# Designing an antibody against a BLUF domain-containing protein

The target is a BLUF domain-containing protein from Azovibrio restrictus.

Target sequence: MTTELIHLIYCSTATHEMSEAELLALLAVARAQNPLLRLTGMLLYGGGVFLQVLEGPAASVDMLYKKLERDPRHHSLFLLEREPIRERSFPDWSMGFHYVDTNSPAGADFAGAFSLRQPGQGLDKPDIRPGIALEILRQFARSQR

Starting antibody Fv, numbered sequentially along each chain: VH: QVQLQESGPGLVAPSQSLSITCTVSGFSLSYHNVNWVRQPPGKGLEWLGMIQSLGSTNYNSALKSRLSISKDNSKSQVFLKMNSLHTDDTARYYCARARLSPAAYWGQGTTVTVSS VL: DIVLTQSPASLSASVGETVTITCRASGNVGLLNAWYQQKQGKSPQLLVYYTSNLADGVPSRFSGSGSGTQYSLKINSLQPDDFGSYYCQHIGNESTFGGGTKLEIK

In silico complex, binder last:
Amino acid sequence: MTTELIHLIYCSTATHEMSEAELLALLAVARAQNPLLRLTGMLLYGGGVFLQVLEGPAASVDMLYKKLERDPRHHSLFLLEREPIRERSFPDWSMGFHYVDTNSPAGADFAGAFSLRQPGQGLDKPDIRPGIALEILRQFARSQR
Amino acid sequence: QVQLQESGPGLVAPSQSLSITCTVSGFSLSYHNVNWVRQPPGKGLEWLGMIQSLGSTNYNSALKSRLSISKDNSKSQVFLKMNSLHTDDTARYYCARARLSPAAYWGQGTTVTVSS
Amino acid sequence: DIVLTQSPASLSASVGETVTITCRASGNVGLLNAWYQQKQGKSPQLLVYYTSNLADGVPSRFSGSGSGTQYSLKINSLQPDDFGSYYCQHIGNESTFGGGTKLEIK
Repeated sequence: MTTELIHLIYCSTATHEMSEAELLALLAVARAQNPLLRLTGMLLYGGGVFLQVLEGPAASVDMLYKKLERDPRHHSLFLLEREPIRERSFPDWSMGFHYVDTNSPAGADFAGAFSLRQPGQGLDKPDIRPGIALEILRQFARSQR
Repeated sequence: QVQLQESGPGLVAPSQSLSITCTVSGFSLSYHNVNWVRQPPGKGLEWLGMIQSLGSTNYNSALKSRLSISKDNSKSQVFLKMNSLHTDDTARYYCARARLSPAAYWGQGTTVTVSS
Repeated sequence: DIVLTQSPASLSASVGETVTITCRASGNVGLLNAWYQQKQGKSPQLLVYYTSNLADGVPSRFSGSGSGTQYSLKINSLQPDDFGSYYCQHIGNESTFGGGTKLEIK
């Protein structure tokens, strides 16, 4: 049995606009649970849309994704990528978080206005490793320009 | 080298069923989504559906009642079935692999003619 | 579901000109827009993904832009190899293509 390291990237639609308190509660659960499964990742949220990268052993990633498919806080899950990786992009993050500001001109769009408003925040944090997952997240953010 | 190849029946009578096989190489179906797209002669592209790497399927809602997509990961094959064919289903049928969701690798396509 | 209206349906242009093709969505598409080129008798080829990112090997004279319900593909300094058909796509659980734009030599 192999515990192949993979990443999984998906987007989804929230069932309602998430409040700050709801997002913090979601993140607290993920940050407590993910280390037990050797999961790391990054969650983007804005304008009712989630985009998430999960990294870890294939069995753990796939099990969490199956649970996410049944989670009533979102729907219309769309799997963007699931591939083997040699190293994690978010090794120090049990679940990183980036809020996409949908009220700015660059982030006014509904489906993934991925704004990097400040250097060193979100996707610019210095402990994030280069890789295709980070490039995907940044490409979404750059498409607002 | 990523390759996809469609294999279909060529000519099919109306009211019959269409079965097309997409054989892939250079990648694993357990890691990648595969899309089905068709193009009637002289017309544009029409998305039919996809099968995700973990097995979930999504279909064009206008065609959903007639479509079924399945796969066999061990044989590196994806299958498209369409029932109750009409002459309007005459088209070139493609399978395509998405790397980042948009289809980056396409098969050559296989032409299916629906005619009596 | 999302309907994509692509315009113009047909466009004539000369080598060296700059052209723009537009794609309008019936609902908000966000960043999940792509563009394809198809030459006669060939399979489609990805040009642009996530609205503005060029696919590998695509020349920088191609560019995509847009947000919300309106998206554009711009081709600067047309080359002979650029004539053919172009399609926009909304990508999601149910994807859709625009009706296409045929770019012909004038």

Every structure and outcome here is a computed prediction, and none has been measured in an experiment.

## CDR-H1 and the target's strands

Q: Heavy-chain Tyr31 hydrogen-bonds to target Glu4 and rests against target Arg82 and Pro84. What happens when we change tyrosine 31 to tryptophan?

A: The design comes out ahead in the prediction and becomes the template, the best design so far, on which further substitutions are made. Trp31 loses the hydrogen bond but keeps the packing and adds target Ile6 and Glu83. The broader ring probably covers enough extra surface to repay the loss.

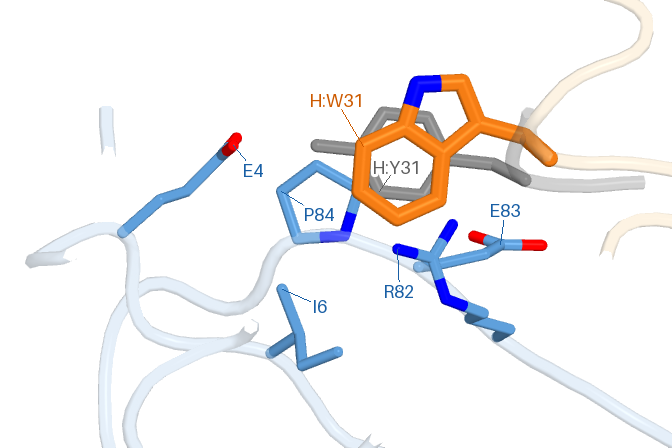
Heavy-chain tyrosine 31 to tryptophan beside target Glu4, Ile6, Arg82, Glu83 and Pro84, with the old side chain gray, the new one orange and target residues blue. Only one of the repeated predictions is pictured each time, with dashes for its possible hydrogen bonds; the description keeps to bonds found in a majority of the models.

## CDR-H2 and the CDR-L1 rim

Q: Heavy-chain Ser53 grazes target Leu79 and Arg82, and light-chain Asn28 just reaches target Gln144. What if we change serine 53 to aspartate and asparagine 28 to serine?

A: The pair is far inferior by the score, and the template stays. The antibody cannot be placed reliably, so there are no new contacts to read. A charge beside hydrophobic Leu79 may be costly, but neither substitution is tested alone.

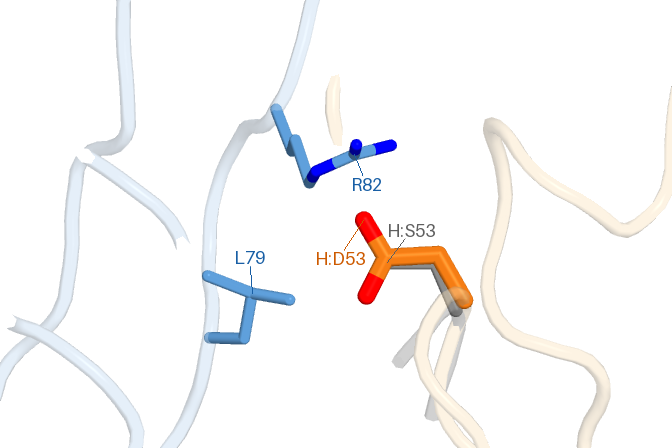
Heavy-chain serine 53 to aspartate, laid onto the template's pose near target Leu79 and Arg82.

Q: Heavy-chain Gln52 hydrogen-bonds to the backbone of target Leu79. Heavy-chain Leu54 lies against target Asp62, Tyr65 and Arg82, its backbone bonding to target Lys66. How do glutamine 52 to leucine and leucine 54 to arginine fare together?

A: They come out far behind in the prediction, with no dependable binding geometry. Leucine cannot supply glutamine's hydrogen bond, and arginine may be repelled by target Lys66 and Arg82. Either could be responsible.

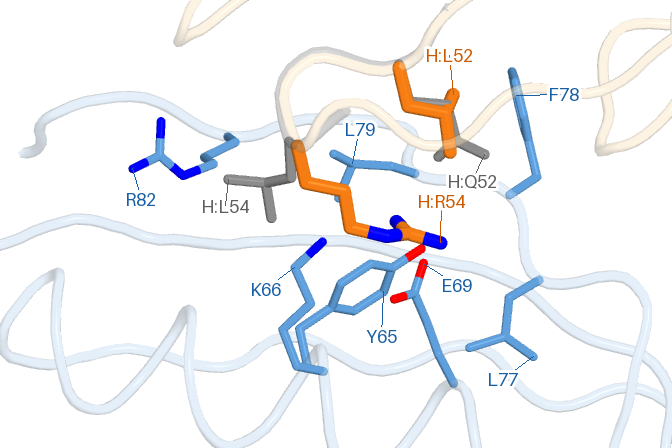
Heavy-chain glutamine 52 to leucine and leucine 54 to arginine, overlaid on the template's pose near target Tyr65, Lys66, Leu79 and Arg82.

Q: What about heavy-chain leucine 54 to valine alone, at that same patch of target Asp62, Tyr65 and Arg82?

A: It is expected to reduce affinity greatly, and the pose becomes uncertain. Valine is also hydrophobic, but it is shorter and branches nearer the backbone, which suggests that this site depends on leucine's reach and shape.

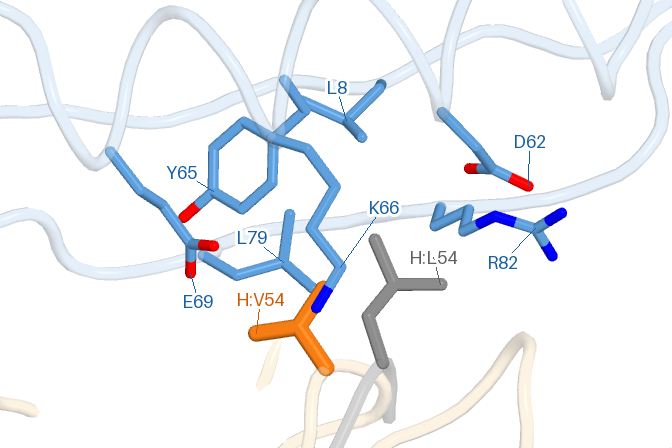
Heavy-chain leucine 54 to valine among target Asp62, Tyr65, Lys66 and Arg82.

Q: Light-chain Gly30 brushes target Ser143 and Gln144. What follows from glycine 30 to aspartate?

A: The design falls far behind in the prediction and has no trustworthy placement. Such faint contacts do not explain so large a loss, though the loop may need glycine's flexibility or tolerate charge poorly.

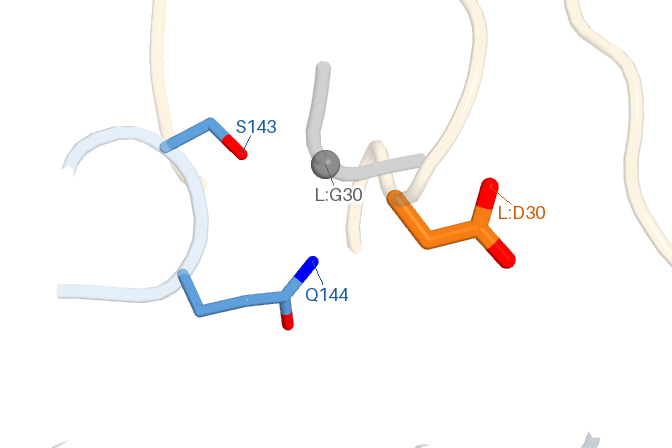
Light-chain glycine 30 to aspartate, set on the template's pose beside target Ser143 and Gln144.

## The target backbone at Leu79

Q: Heavy-chain Trp31 covers target Ile6, Arg82, Glu83 and Pro84, while heavy-chain Gln52 bonds to the backbone of target Leu79. Suppose we return tryptophan 31 to tyrosine and change glutamine 52 to phenylalanine?

A: The result is inferior by the score, and its contacts cannot be assigned. The reversal presumably gives up the earlier gain, while phenylalanine has no polar group to offer the target backbone.

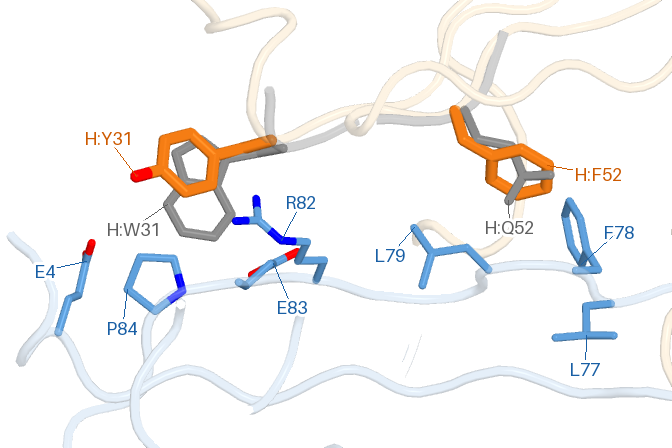
Heavy-chain tryptophan 31 to tyrosine and glutamine 52 to phenylalanine, laid onto the template's pose near target Glu4, Leu79, Arg82 and Pro84.

Q: Heavy-chain Asn33 also hydrogen-bonds to the backbone of target Leu79. What does asparagine 33 to serine do?

A: This substitution alone is expected to reduce affinity sharply, and no reliable complex emerges. Serine can form hydrogen bonds, but these depend closely on distance and angle, and it is probably too short here.

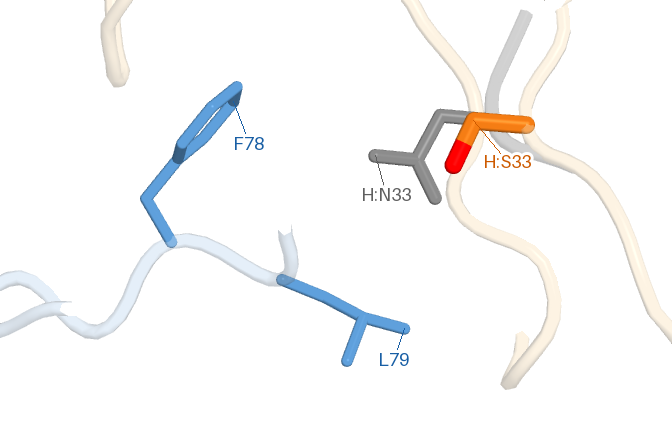
Heavy-chain asparagine 33 to serine beside target Phe78 and Leu79.

## The target's helices and the light-chain loops

Q: Heavy-chain Ser56 hydrogen-bonds to target Glu69, and light-chain Tyr50 leans on target Ile136. Where do serine 56 to aspartate and tyrosine 50 to phenylalanine take us?

A: Far behind the template in the prediction, with the pose unresolved. Aspartate would face another negative charge, making repulsion a plausible cause, although the lost tyrosine hydroxyl could also matter.

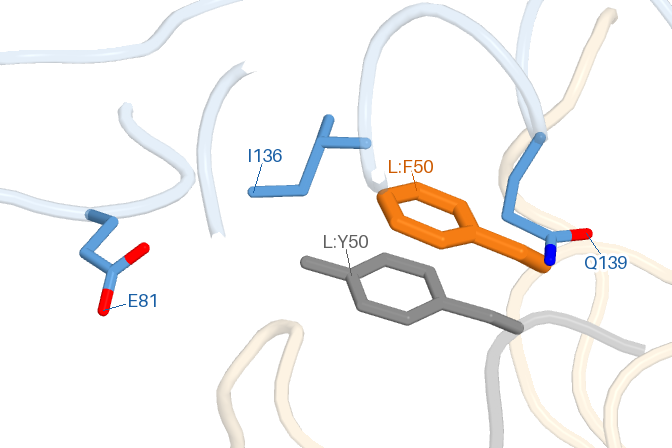
Light-chain tyrosine 50 to phenylalanine near target Glu81, Ile136 and Gln139.

Q: Light-chain Tyr50 meets target Ile136, and light-chain Asn93 meets target Ser76. What if we change tyrosine 50 to lysine and asparagine 93 to methionine?

A: By the score this is far inferior, and its docking is uncertain. Lysine puts charge beside a hydrophobic residue, and methionine removes a polar group beside a polar one. Both may be mismatches.

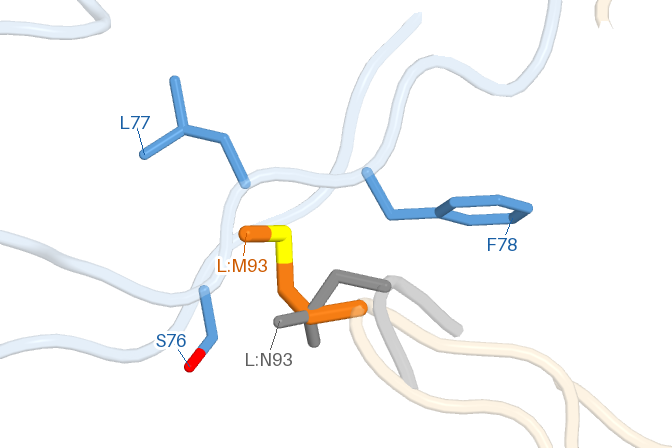
Light-chain asparagine 93 to methionine, overlaid on the template's pose near target Ser76, Leu77 and Phe78.

Q: Heavy-chain Leu54 sits against target Asp62, Tyr65 and Arg82, and light-chain Gly30 skims target Ser143 and Gln144. How does leucine 54 to valine fare alongside glycine 30 to lysine?

A: It comes out far behind in the prediction, without a credible pose. Valine alone already causes a large loss, so we learn only that this lysine does not rescue it.

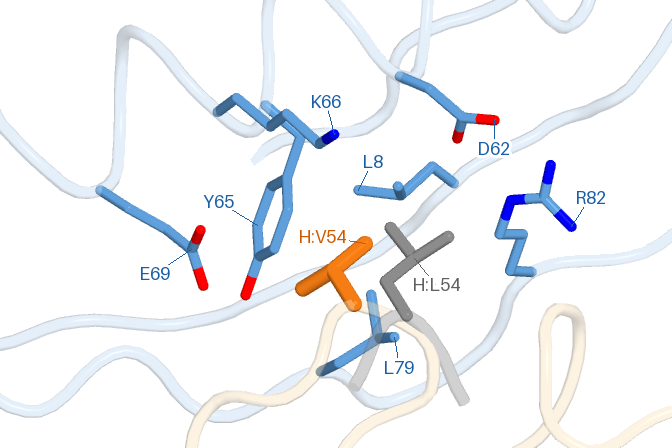
Heavy-chain leucine 54 to valine facing target Asp62, Tyr65, Lys66 and Arg82.

Q: At the same patch, take heavy-chain leucine 54 to arginine, and add light-chain asparagine 28 to tyrosine where the antibody grazes target Gln144. What do you expect?

A: The pair is expected to reduce affinity greatly, and its placement is unreliable. Both designs with heavy-chain Arg54 fare poorly, consistent with crowding or repulsion near target Lys66 and Arg82, though neither isolates it. The template still carries only heavy-chain Trp31 as a change.

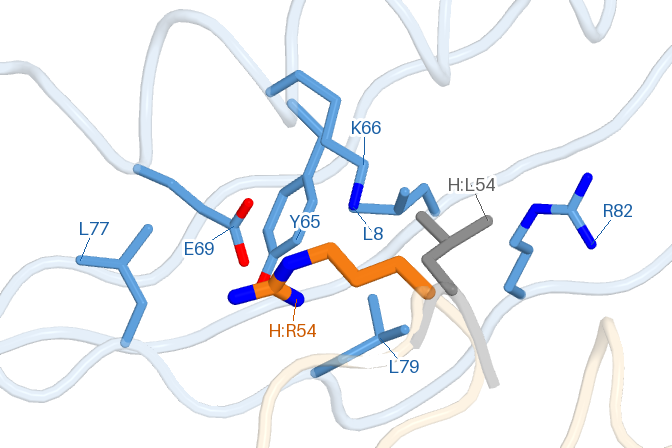
Heavy-chain leucine 54 to arginine, set on the template's pose among target Tyr65, Lys66, Glu69 and Arg82.

## CDR-H3 and the surrounding loops

Q: Heavy-chain Ser101 has no lasting target contact in the template, and light-chain Asn28 only brushes target Gln144. What comes of serine 101 to glycine with asparagine 28 to alanine?

A: The design is far superior by the score, and both substitutions enter the template. Gly101 lightly touches target Phe78 and Leu80, Ala28 makes no consistent contact, and light-chain Leu31 gains packing against target Ser143. Smaller residues may let the loops settle more closely, but these modest contacts do not explain the size of the gain, and neither substitution can take sole credit.

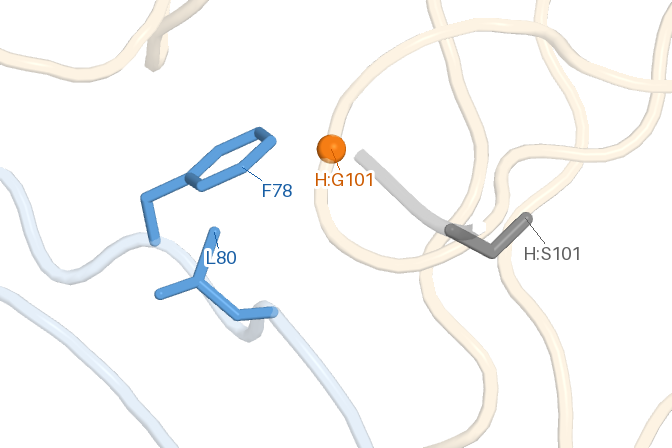
Heavy-chain serine 101 to glycine near target Phe78 and Leu80, with the old antibody laid onto the new pose.

Q: Heavy-chain Ser56 still bonds to target Glu69, and light-chain Gly30 just reaches target Ser143. What about serine 56 to tyrosine with glycine 30 to valine?

A: This comes out behind in the prediction and is set aside. Tyr56 lies against target Tyr65 and Glu69 without serine's hydrogen bond, while the Val30 backbone bonds to target Ser143. Heavy-chain Trp47 gains target Phe78, but light-chain Leu31 loses target Gln139 and Ser143. Heavy-chain Gln52 trades its bond to target Leu79 for bonds to Tyr65 and the Leu77 backbone. The new contacts seem worth less than those displaced.

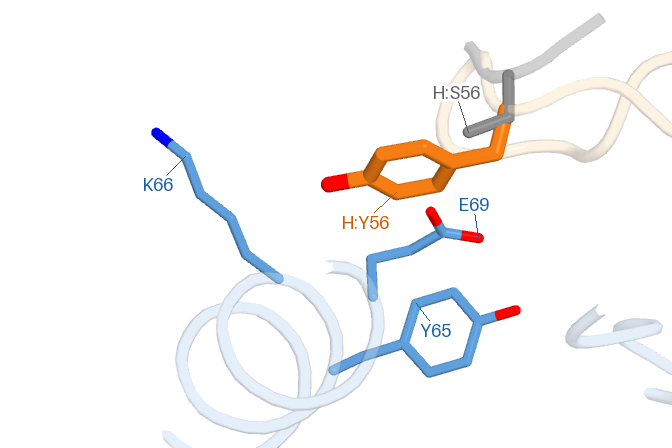
Heavy-chain serine 56 to tyrosine beside target Tyr65, Lys66 and Glu69.

Q: Heavy-chain Trp31 covers target Ile6 and Arg82 through Pro84, and light-chain Leu31 contacts target Gln139, Phe140 and Ser143. What if heavy-chain tryptophan 31 to tyrosine accompanies light-chain leucine 31 to phenylalanine?

A: The design is about level by the score, so the template stays. Tyr31 regains the bond to target Glu4 but loses packing on Ile6 and Glu83, while Phe31 adds target Ile136. Heavy-chain His32 gains a bond to target Glu83, and light-chain Tyr50 meets target Gln139. A light-chain gain may be offsetting a heavy-chain loss.

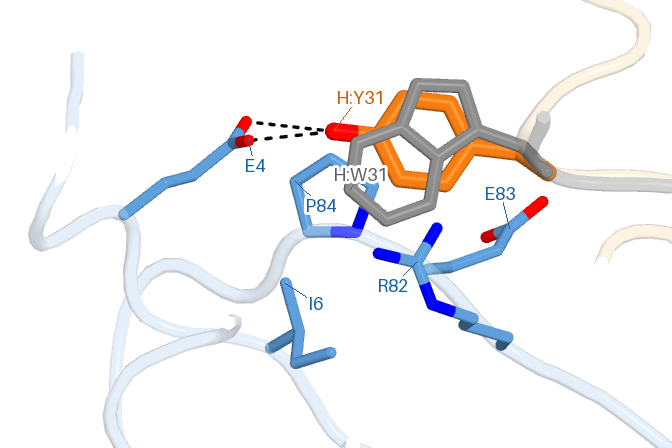
Heavy-chain tryptophan 31 to tyrosine among target Glu4, Ile6, Arg82, Glu83 and Pro84.

Q: Heavy-chain Ser53 skims target Leu79 and Arg82, and light-chain Asn53 hydrogen-bonds to target Gln139. How do serine 53 to phenylalanine and asparagine 53 to tyrosine fare?

A: Together they are expected to reduce affinity. Phe53 presses against target Tyr65, Leu79 and Arg82, and Tyr53 exchanges the hydrogen bond for packing against target Glu135 and Gln139. The antibody shifts: heavy-chain Ser30 and Leu54 lose contacts with target Arg82, and heavy-chain Gln52 loses packing on target Leu79 while bonding to the Leu77 backbone. The added bulk probably pushes neighbours out of position.

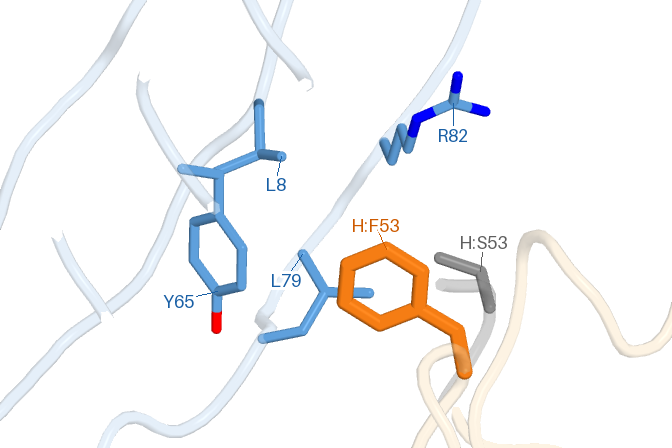
Heavy-chain serine 53 to phenylalanine near target Leu8, Tyr65, Leu79 and Arg82.

## The target strand from Phe78 to Glu83

Q: Heavy-chain Asn33 and Gln52 both bond to the backbone of target Leu79, and Gln52 also rests against that residue. What follows from asparagine 33 to leucine with glutamine 52 to tyrosine?

A: The design is far inferior by the score, with no dependable pose. Leucine cannot make the side-chain bond, and tyrosine's hydroxyl probably sits too far out, in keeping with earlier losses at both positions.

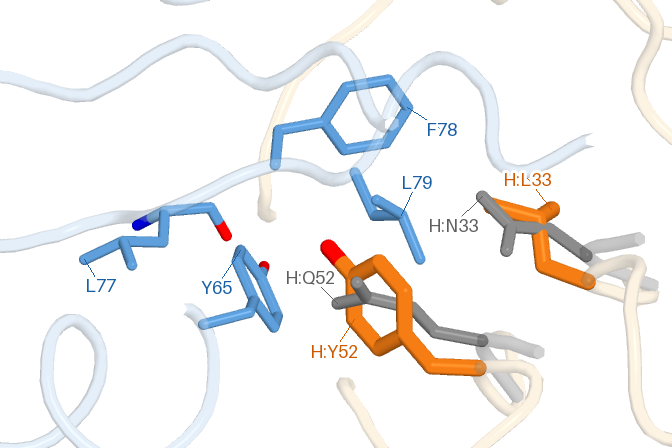
Heavy-chain asparagine 33 to leucine and glutamine 52 to tyrosine, overlaid on the template's pose near target Tyr65, Leu77, Phe78 and Leu79.

Q: Heavy-chain His32 makes glancing contact with target Glu83, and light-chain Ile91 sits against target Phe78. What happens with histidine 32 to lysine and isoleucine 91 to leucine?

A: The pair comes out ahead in the prediction and joins the template. Lys32 forms salt bridges with target Glu81 and Glu83, and Leu91 keeps the contact with Phe78. Some packing is lost: heavy-chain Gln52 on target Leu79, heavy-chain Leu100 on target Ile136, and light-chain Leu32 on target Leu80. A long, positive side chain between acidic residues plausibly outweighs this, though Leu91 may contribute too.

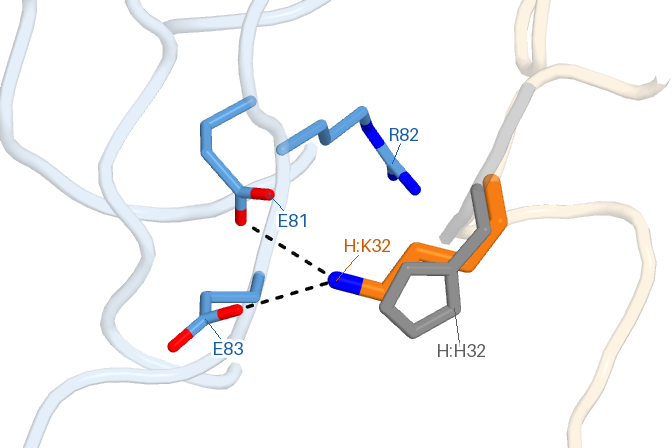
Heavy-chain histidine 32 to lysine beside target Glu81, Arg82 and Glu83.

## The whole interface

The best design overall carries heavy-chain Trp31, Lys32 and Gly101 with light-chain Ala28 and Leu91. It comes out far ahead of the start in the prediction, with a confidently modelled interface.

Final sequence: VH: QVQLQESGPGLVAPSQSLSITCTVSGFSLSWKNVNWVRQPPGKGLEWLGMIQSLGSTNYNSALKSRLSISKDNSKSQVFLKMNSLHTDDTARYYCARARLGPAAYWGQGTTVTVSS VL: DIVLTQSPASLSASVGETVTITCRASGAVGLLNAWYQQKQGKSPQLLVYYTSNLADGVPSRFSGSGSGTQYSLKINSLQPDDFGSYYCQHLGNESTFGGGTKLEIK

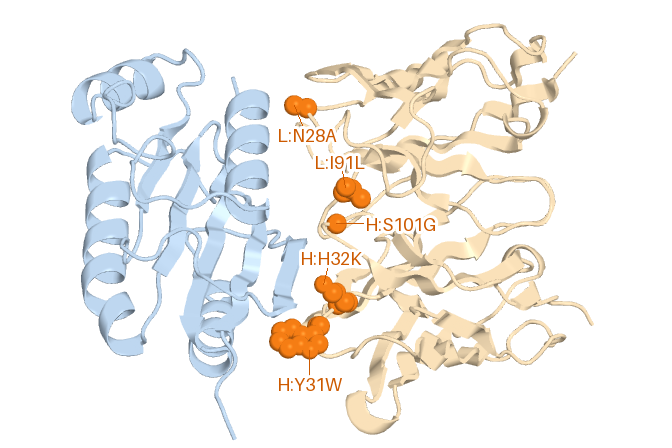
The final complex, with the target pale blue, the antibody pale orange and the side chains that differ from the start as orange spheres.

So what does this target want? The predictions favor a heavy chain fitted to the target strand from Phe78 to Pro84. That means a broad aromatic ring at heavy-chain position 31, a positive side chain at 32 for target Glu81 and Glu83, and the amides of heavy-chain Asn33 and Gln52 for the target Leu79 backbone. Heavy-chain Leu100 adds a backbone bond to target Leu80, while hydrophobic heavy-chain Met50 and light-chain Leu91 cover target Phe78.

At the helices, they favor heavy-chain Leu54 against target Tyr65, a small hydrogen-bond donor at heavy-chain 56 for target Glu69, and a hydrophobic residue at light-chain 31 against target Phe140. The best design also keeps heavy-chain 53 and 101 and light-chain 28 and 30 small.

The clearest things to avoid are shortening heavy-chain Asn33 or Leu54 and placing aspartate at light-chain 30. Paired substitutions also argue, less directly, against replacing heavy-chain Gln52 or adding charge or bulk at heavy-chain 53, 54 and 56.